Refining an antibody Fv against an actinomycete reductase C-terminal domain

The most distinctive residue of this site is an arginine on a target helix, which meets both the heavy and light chains of the antibody. The target is a reductase C-terminal domain-containing protein from Actinomycetes. None of these antibodies has been made or assayed, so all structures and binding effects are predictions.

Target sequence: MKPPYFWSDQYGSRIQFAGSTHPDDEISIEEGSCEERSFLATYRRGGHVTGVLGVDQPRLFARWRRQLAAVPTPV

Starting Fv: VH: QVQLQQSGAELVKPGASVKLSCKASGYTFTNSSIYWVKQRPGQGLEWIGEISTKYEFTNFNEKFKSKATLTVDKSSSTAYMQLSSLTSEDSAVYYCTRGTNMRYWGQGTLVTVSA VL: DIQMTQSPASLSVSVGETVTITCRASENIQNVLAWYQQKQGKSPQLLVYAAKRLKDGVPSRFSGSGSGTQYSLKINSLQSEDFGSYYCQHDKEVPLTFGGGTKLEIK

In silico complex, binder last:
């Protein structure tokens, strides 16, 4: 089963999300920073990545999205 | 302010190995990958490969996979590239860059391979 | 591998002119393209990412455009500090590849 996925080109940025979020998730930056307006963040629950958000990070986002579909070892 | 400080120039003989360093400062080292780029004198740029500083995973341009070894030392915020079996084709300036569209570049390390 | 074909290889131009540099990808790179400037003896510096987004601090006389396989960097009203080499680069998939470069020289 594929995780839910959506994207937007708001304000000239490519924003991509896959998976799910929960209020208790641990959010980690895996690349970049918000200050640079280009980053990749993961959402973890029980040590497992369950969601991924990319802002102008399409190559890394695609890699993490694939990992969500394949069950839970991030690369 | 973000900086990538690279090690000094190297003069080495054919067949030897060299290990180049790239010390990062001004950001959380594990929040960005490090890329390495080659530039031969008067020529363009070639991407060698990347290393995830958090997970230490690597990806290479296949051309360089047997030439370059990428490592990191998280405690010193330093990335390394070892180049092996050096030939004259390896004489170049080598840059480290921070991922995320290569916004930050080291100053480059000149490697000269000479008999 | 995705090949980046950049043209022209060199240009000789005067201050105040408008310059366009082009970059063609061998397959669709979905705007995952950057432009770099390299001045003599210096490291490359990012100008444009995501095909058309200017890095903060880059003068507005620079602009990126294009989509799919065809991309351009335009420099309006060239200034003396703009001379140097320019490279396009994709980050769509491994390996990342650069265009061959464009050397921009004073006429």
């Amino acid at each position: 089963m594929k995780p839910p996925y959506f994207w937007s080109d708001q304000y000239g940025s490519r924003i991509q999300f896959a998976g799910s979020t929960h209020p208790d998730d641990e959010i980690s930056i895996e690349e970049g920073s918000c200050e640079e307006r280009s980053f990749l963040a993961t959402y973890r629950r029980g040590g497992h990545v369950t969601g991924v958000l990319g802002v102008d990070q399409p190559r890394l986002f695609a890699r993490w999205r694939r990992q969500l579909a394949a069950v839970p070892t991030p690369v | 302010q973000v900086q990538l400080q690279q090690s000094g120039a190297e003069l080495v003989k054919p067949g030897a190995s060299v290990k180049l360093s790239c010390k990062a400062s001004g950001y959380t080292f594990t929040n960005s990958s490090i890329y390495w780029v080659k530039q031969r004198p008067g020529q363009g740029l070639e991407w060698i490969g990347e290393i995830s500083t958090k997970y230490e995973f690597t990806n290479f341009n296949e051309k360089f996979k047997s030439k370059a070894t990428l490592t990191v030392d998280k405690s010193s915020s330093t990335a390394y590239m070892q180049l092996s079996s050096l030939t004259s084709e390896d004489s170049a300036v080598y840059y480290c860059t921070r991922g995320t569209n290569m916004r930050y570049w080291g100053q480059g390390t000149l490697v000269t391979v000479s008999a | 591998d995705i090949q980046m074909t950049q043209s022209p290889a060199s240009l000789s131009v005067s201050v105040g002119e408008t310059v366009t540099i082009t970059c063609r990808a061998s397959e669709n790179i979905q705007n995952v393209l950057a432009w770099y400037q390299q001045k003599q003896g210096k490291s490359p510096q990012l100008l444009v990412y995501a095909a058309k987004r200017l890095k903060d601090g880059v003068p507005s006389r620079f602009s990126g455009s294009g989509s799919g396989t065809q991309y351009s960097l335009k420099i309006n009203s060239l200034q003396s500090e703009d001379f140097g080499s320019y490279y396009c680069q994709h980050d769509k998939e491994v390996p990342l590849t650069f265009g061959g470069g464009t050397k921009l020289e004073i006429k």

Antibody residues carry H: or L: for their chain, and residues without a prefix belong to the target. Numbering runs sequentially along each chain and follows no antibody scheme.

That arginine is R59. In the starting model it forms salt bridges with H:E50 and L:D91, hydrogen bonds to H:Y35 and rests against L:L96. Nearby, the target's acidic E30, E31 and E36 face the heavy-chain loops, while G12, S13 and D56 face CDR-L2. Each variant is built on the best design so far, the incumbent, and compared with it.

1. In simulations of the complex, H:E50->W + L:V32->F is predicted to bind far less favorably than the incumbent. H:E50, in CDR-H2, normally pairs with R59 and R63, and L:V32, in CDR-L1, sits against P58. Tryptophan removes the negative charge, and both substitutions add bulk. The variant cannot be placed reliably on the target, so lost charge pairing is only a plausible explanation. The starting design stays.

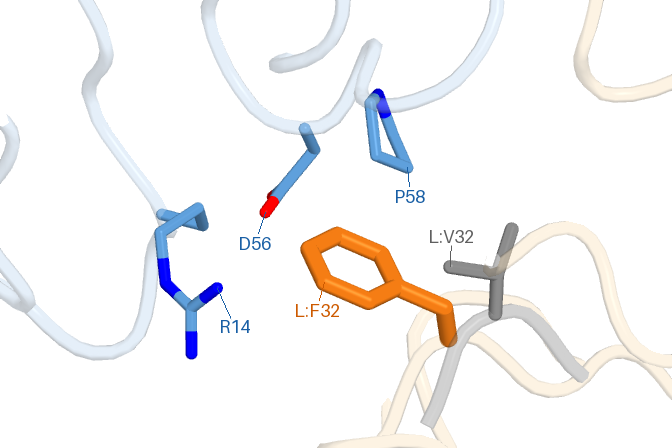
L:V32->F near target R14, D56 and P58, with the old side chain gray, the new one orange and target residues blue. Each close-up shows one of several predicted models, with close polar atoms joined by dashes; a bond that most other predictions lack is treated as absent in the text.

2. After H:E50->Y + L:Y49->N, predicted affinity is far lower, again with no trustworthy binding geometry. The framework residue L:Y49 only grazes E36, R37 and D56, so it has little direct contact to lose. Suspicion falls more on H:Y50, which could hydrogen bond but cannot balance the arginines' charge. Neither substitution is kept.

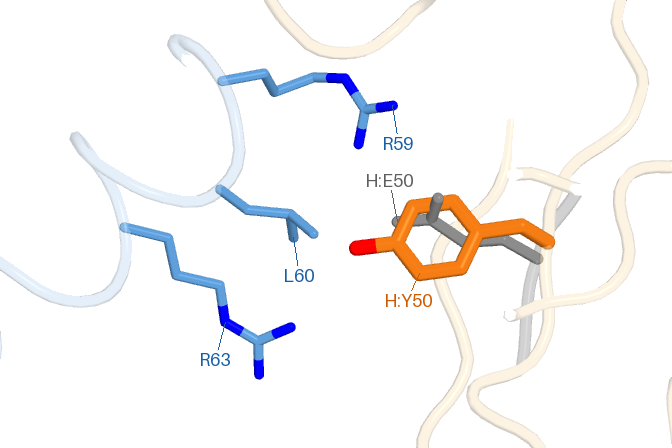
H:E50->Y with target R59, L60 and R63.

3. Checked in silico, H:S33->L + L:R53->K looks like an upgrade. In CDR-H1, leucine gives up serine's side-chain hydrogen bond to E31, keeps the backbone one and adds nonpolar contact with L60. In CDR-L2, lysine preserves the S13 hydrogen bond and D56 salt bridge, while shedding both the G12 contact and a close approach to positively charged R37. Better hydrophobic packing or less repulsion could each account for the gain. This pair becomes the incumbent.

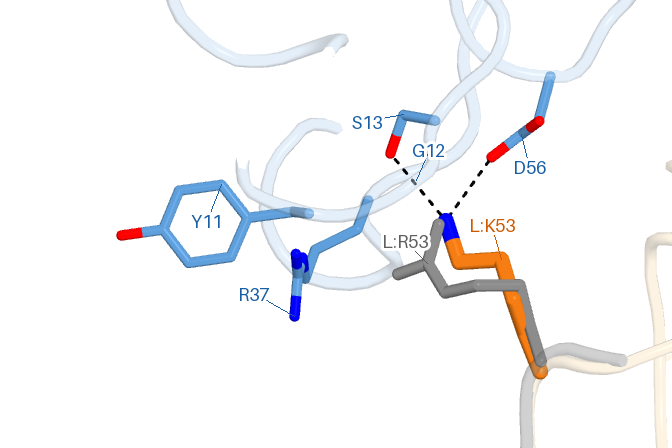
L:R53->K with target Y11, G12, S13, R37 and D56.

4. Under L:D91->N + L:V94->T, modelled binding is essentially unaffected. Both positions lie in CDR-L3. L:N91 replaces the salt bridge to R59 with a hydrogen bond and packing, and L:T94 makes only glancing contact, as valine does. Elsewhere H:S32 gains a hydrogen bond to E31. A neutral polar partner seems adequate on this side of R59, perhaps because H:E50 still supplies a charge. The incumbent stays.

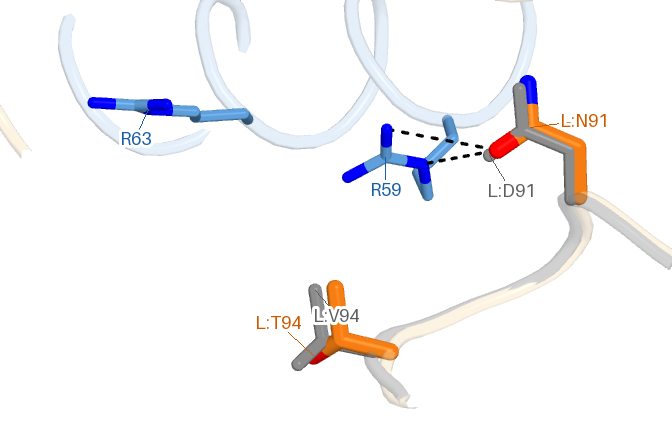
L:D91->N + L:V94->T with target R59 and R63.

5. Versus the incumbent, H:Y55->E + H:T100->H is predicted to bind far worse. H:Y55, in CDR-H2, hydrogen bonds to E30 and R44 and lies against E30 and W64. Glutamate keeps the W64 contact and pairs with R44, but puts a negative charge beside E30. In CDR-H3, histidine retains threonine's E31 contacts and Q57 packing, trading the Q57 hydrogen bond for one to the D56 backbone. The salt bridges from H:E50 to R63 and H:K54 to E30 also disappear. Repulsion at E30 may unsettle the loop, though the larger histidine could contribute. Both are dropped.

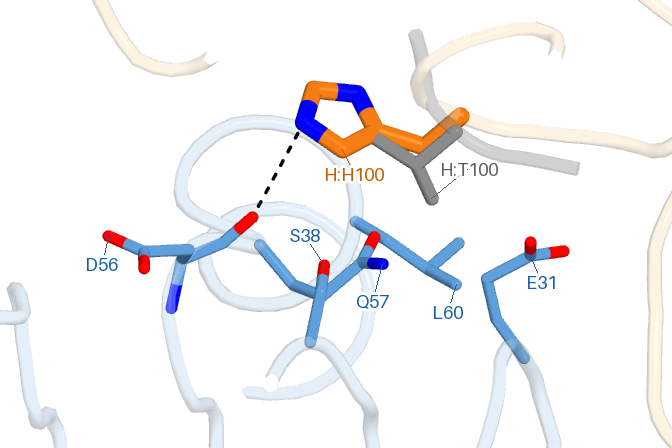
H:T100->H with target E31, S38, D56, Q57 and L60.

6. In the simulated complex, L:K53->N + L:V94->S is predicted to bind less favorably than the incumbent. Short, neutral L:N53 loses the S13 hydrogen bond and D56 salt bridge and merely brushes G12. The backbone hydrogen bond from L:Q30 to R14 goes too. Position L:94 is marginal before and after, so the likelier cause is the missing long, positive side chain at L:53. The pair is discarded.

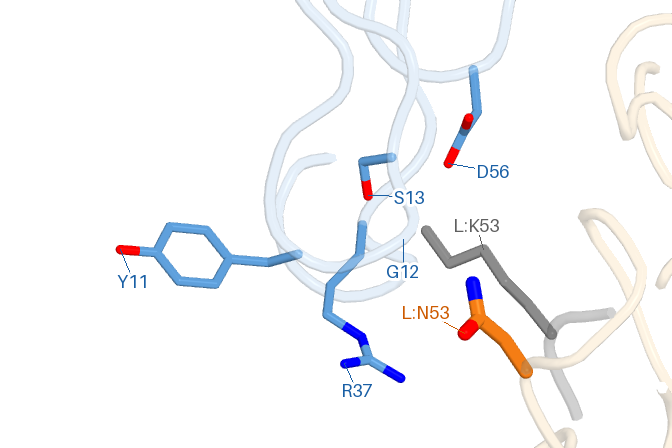
L:K53->N with target Y11, G12, S13, R37 and D56.

7. After H:E50->A + H:T100->H, computed affinity is far lower. No dependable complex emerges to show what replaces the bridges to R59 and R63, or threonine's contacts with E31 and Q57. Alanine is small, which suggests that the trouble at H:50 goes beyond crowding to the loss of the acid. However, H:T100->H also appears in variant 5 and may be harmful itself. The incumbent holds.

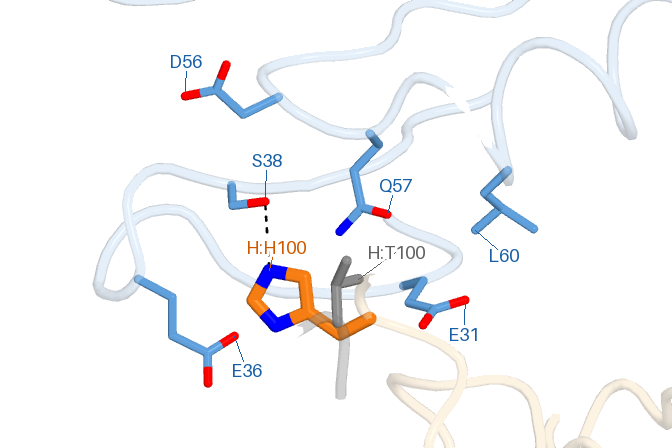
H:T100->H with target E31, E36, S38, D56, Q57 and L60.

8. Evaluated in silico, H:L33->Y + L:L96->M looks like a downgrade. Tyrosine keeps the backbone bond to E31 and the L60 contact, and adds a hydrogen bond to R63, but H:F57 loses its packing against R63. Methionine in CDR-L3 lies against R59 as leucine does. The larger ring may displace a useful neighbor, or flexible methionine may fit less well; the contacts do not settle it. Both leucines stay.

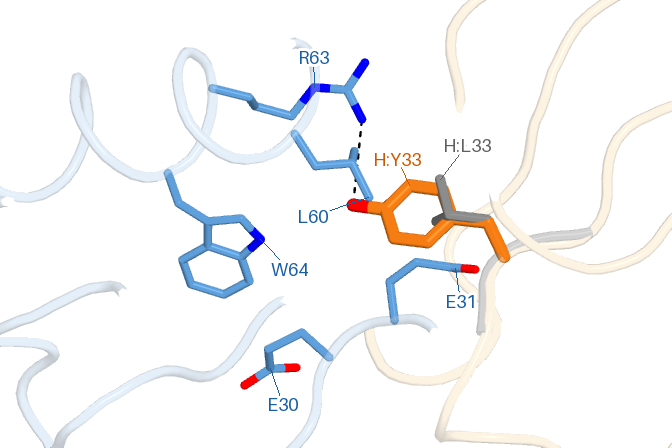
H:L33->Y with target E30, E31, L60, R63 and W64.

9. Under H:S32->N + H:E50->R, predicted binding is far worse. The acid that pairs with R59 and R63 becomes another arginine, so attraction presumably turns to repulsion. H:S32, in CDR-H1, hydrogen bonds to the G32 backbone in the incumbent, but the variant's placement is too uncertain to say what asparagine does. Neither is carried forward.

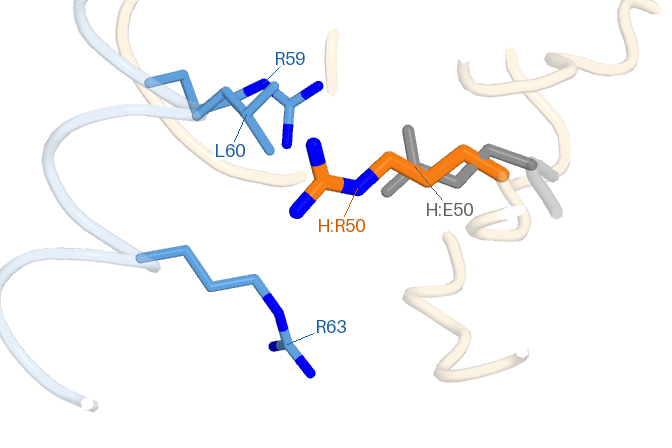
H:E50->R with target R59, L60 and R63.

10. Versus the incumbent, H:N59->I + L:V94->I is expected to bind about equally well. Position H:59, in CDR-H2, only skims R63 with either side chain. L:I94 reaches farther than valine and settles against R59, yet that added contact brings no clear net benefit in this pairing. The incumbent is unchanged.

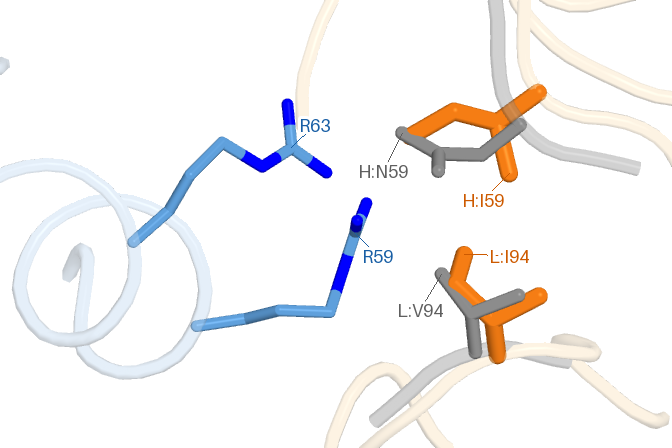
H:N59->I + L:V94->I with target R59 and R63.

11. In simulations, H:F57->I + L:K53->R is predicted to bind about as favorably as the incumbent, which stays. Isoleucine in CDR-H2 loses phenylalanine's contact with R63. The restored arginine keeps the links to S13 and D56 and adds a hydrogen bond to the G12 backbone, but again approaches R37. Either basic residue seems workable at L:53. That hints that H:S33->L matters more in variant 3, although neither comparison isolates it.

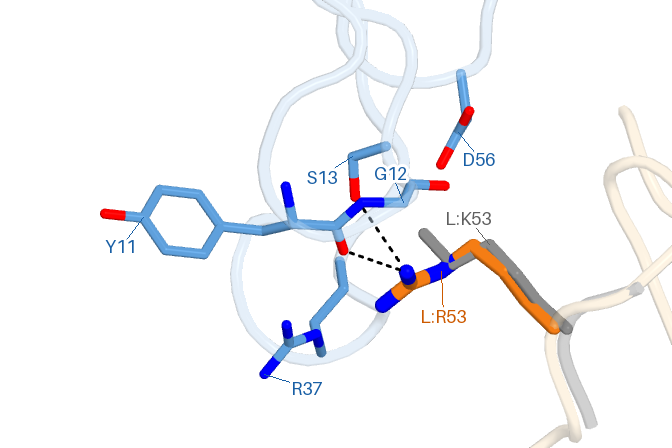
L:K53->R with target Y11, G12, S13, R37 and D56.

12. After H:I34->M + L:V94->L, predicted affinity is higher. Leucine packs against R59, which valine hardly reaches, and an arginine's aliphatic stem is a reasonable partner for a nonpolar side chain. Position H:34, in CDR-H1, has no lasting target contact before or after. Since isoleucine at L:94 also reaches R59 without a gain, contact alone is not the explanation. Leucine's shape may fit better, or methionine may help indirectly by supporting its loop. Both enter the new incumbent.

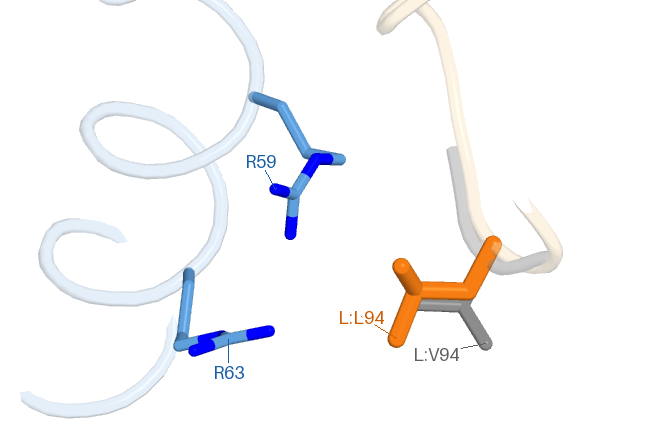
L:V94->L with target R59 and R63.

13. Checked computationally, H:T28->I + L:K92->H looks like a wash. Position H:28, in CDR-H1, makes no consistent contact with the target, and L:92, in CDR-L3, stays at the fringe of R59. H:F57 loses its R63 packing with no evident cost, so that loss alone is unlikely to explain variant 8. Neither substitution is adopted.

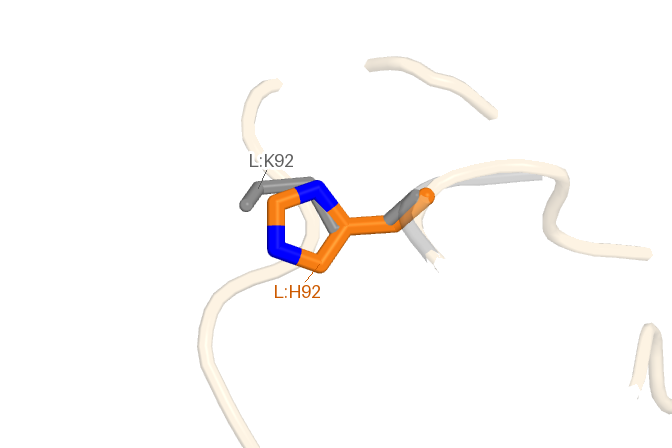
L:K92->H, with no target residue near enough to be drawn.

14. Under H:Y55->I + H:R103->N, modelled binding is far worse. Isoleucine cannot reproduce tyrosine's hydrogen bonds to E30 and R44 or offer a ring to W64. In CDR-H3, H:R103 holds E36 through a salt bridge, packing and a hydrogen bond to its backbone, and asparagine has neither the charge nor the reach. The variant finds no convincing position on the target, and either loss could be responsible. The incumbent remains.

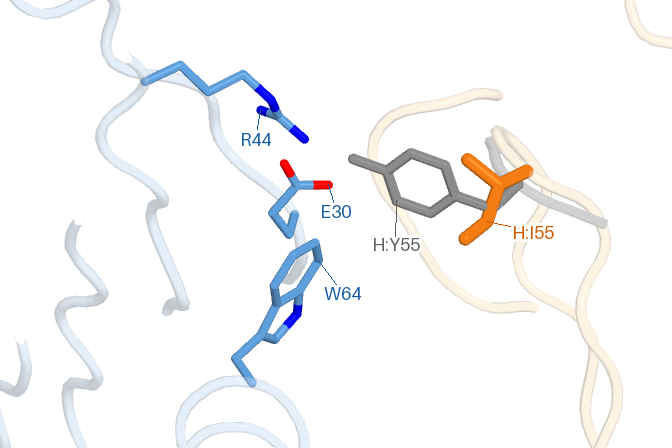
H:Y55->I, laid onto the earlier design's pose, with target E30, R44 and W64.

15. Versus the incumbent, H:S32->P + L:D91->H is predicted to bind worse. Proline replaces serine's hydrogen bond to E31 with packing. Its neighbor H:N31 loses contact with I29 and its backbone-to-backbone bonds with E31 and G32. In return, H:N31 and H:L33 touch E31, and H:N31 makes a different hydrogen bond to the G32 backbone. Meanwhile, L:H91 gives up the salt bridge and scarcely meets R59. A distorted CDR-H1 backbone and a looser hold on R59 are both plausible causes, and the pair is dropped.

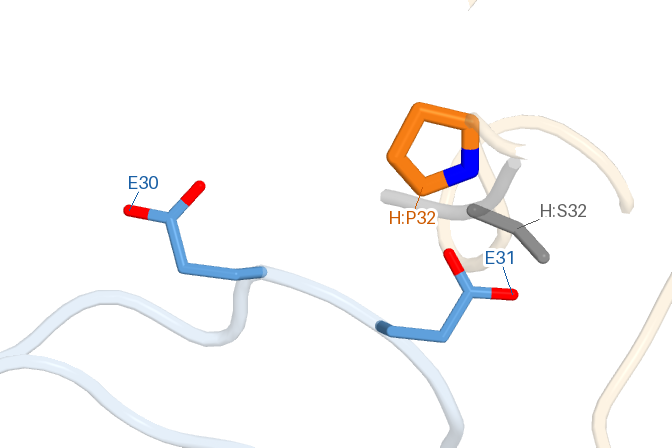
H:S32->P with target E30 and E31.

The best design overall is variant 12, which carries H:S33->L + H:I34->M + L:R53->K + L:V94->L. It is predicted to bind far better than the start, and its interface is modelled with confidence.

Final Fv: VH: QVQLQQSGAELVKPGASVKLSCKASGYTFTNSLMYWVKQRPGQGLEWIGEISTKYEFTNFNEKFKSKATLTVDKSSSTAYMQLSSLTSEDSAVYYCTRGTNMRYWGQGTLVTVSA VL: DIQMTQSPASLSVSVGETVTITCRASENIQNVLAWYQQKQGKSPQLLVYAAKKLKDGVPSRFSGSGSGTQYSLKINSLQSEDFGSYYCQHDKELPLTFGGGTKLEIK

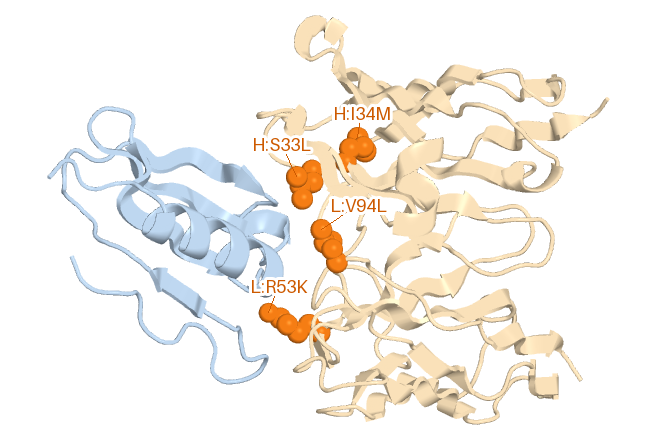
The whole final complex, with the target pale blue, the binder pale orange and side chains that differ from the start as orange spheres.

For this target, the predictions favor an acid at H:50 facing R59 and R63. Every variant that replaces it fares far worse, though each carries a second substitution. Around R59 they favor a polar partner at L:91, either aspartate or apparently asparagine, with leucines at L:94 and L:96 for packing. Leucine at H:33 suits the neighboring L60.

Along the target's acidic strand, the favored arrangement keeps tyrosine at H:55 among E30, R44 and W64, lysine at H:54 beside E30, threonine at H:100, and a CDR-H1 backbone free to pair with E31 and G32. Basic residues meet the other acids, with H:R98 and H:R103 at E36 and lysine or arginine at L:53 for D56.

With the caveat that all substitutions come in pairs, the predictions argue against neutral or positive residues at H:50, glutamate or isoleucine at H:55, histidine at H:100 or L:91, proline at H:32, and short neutral side chains at L:53 or H:103.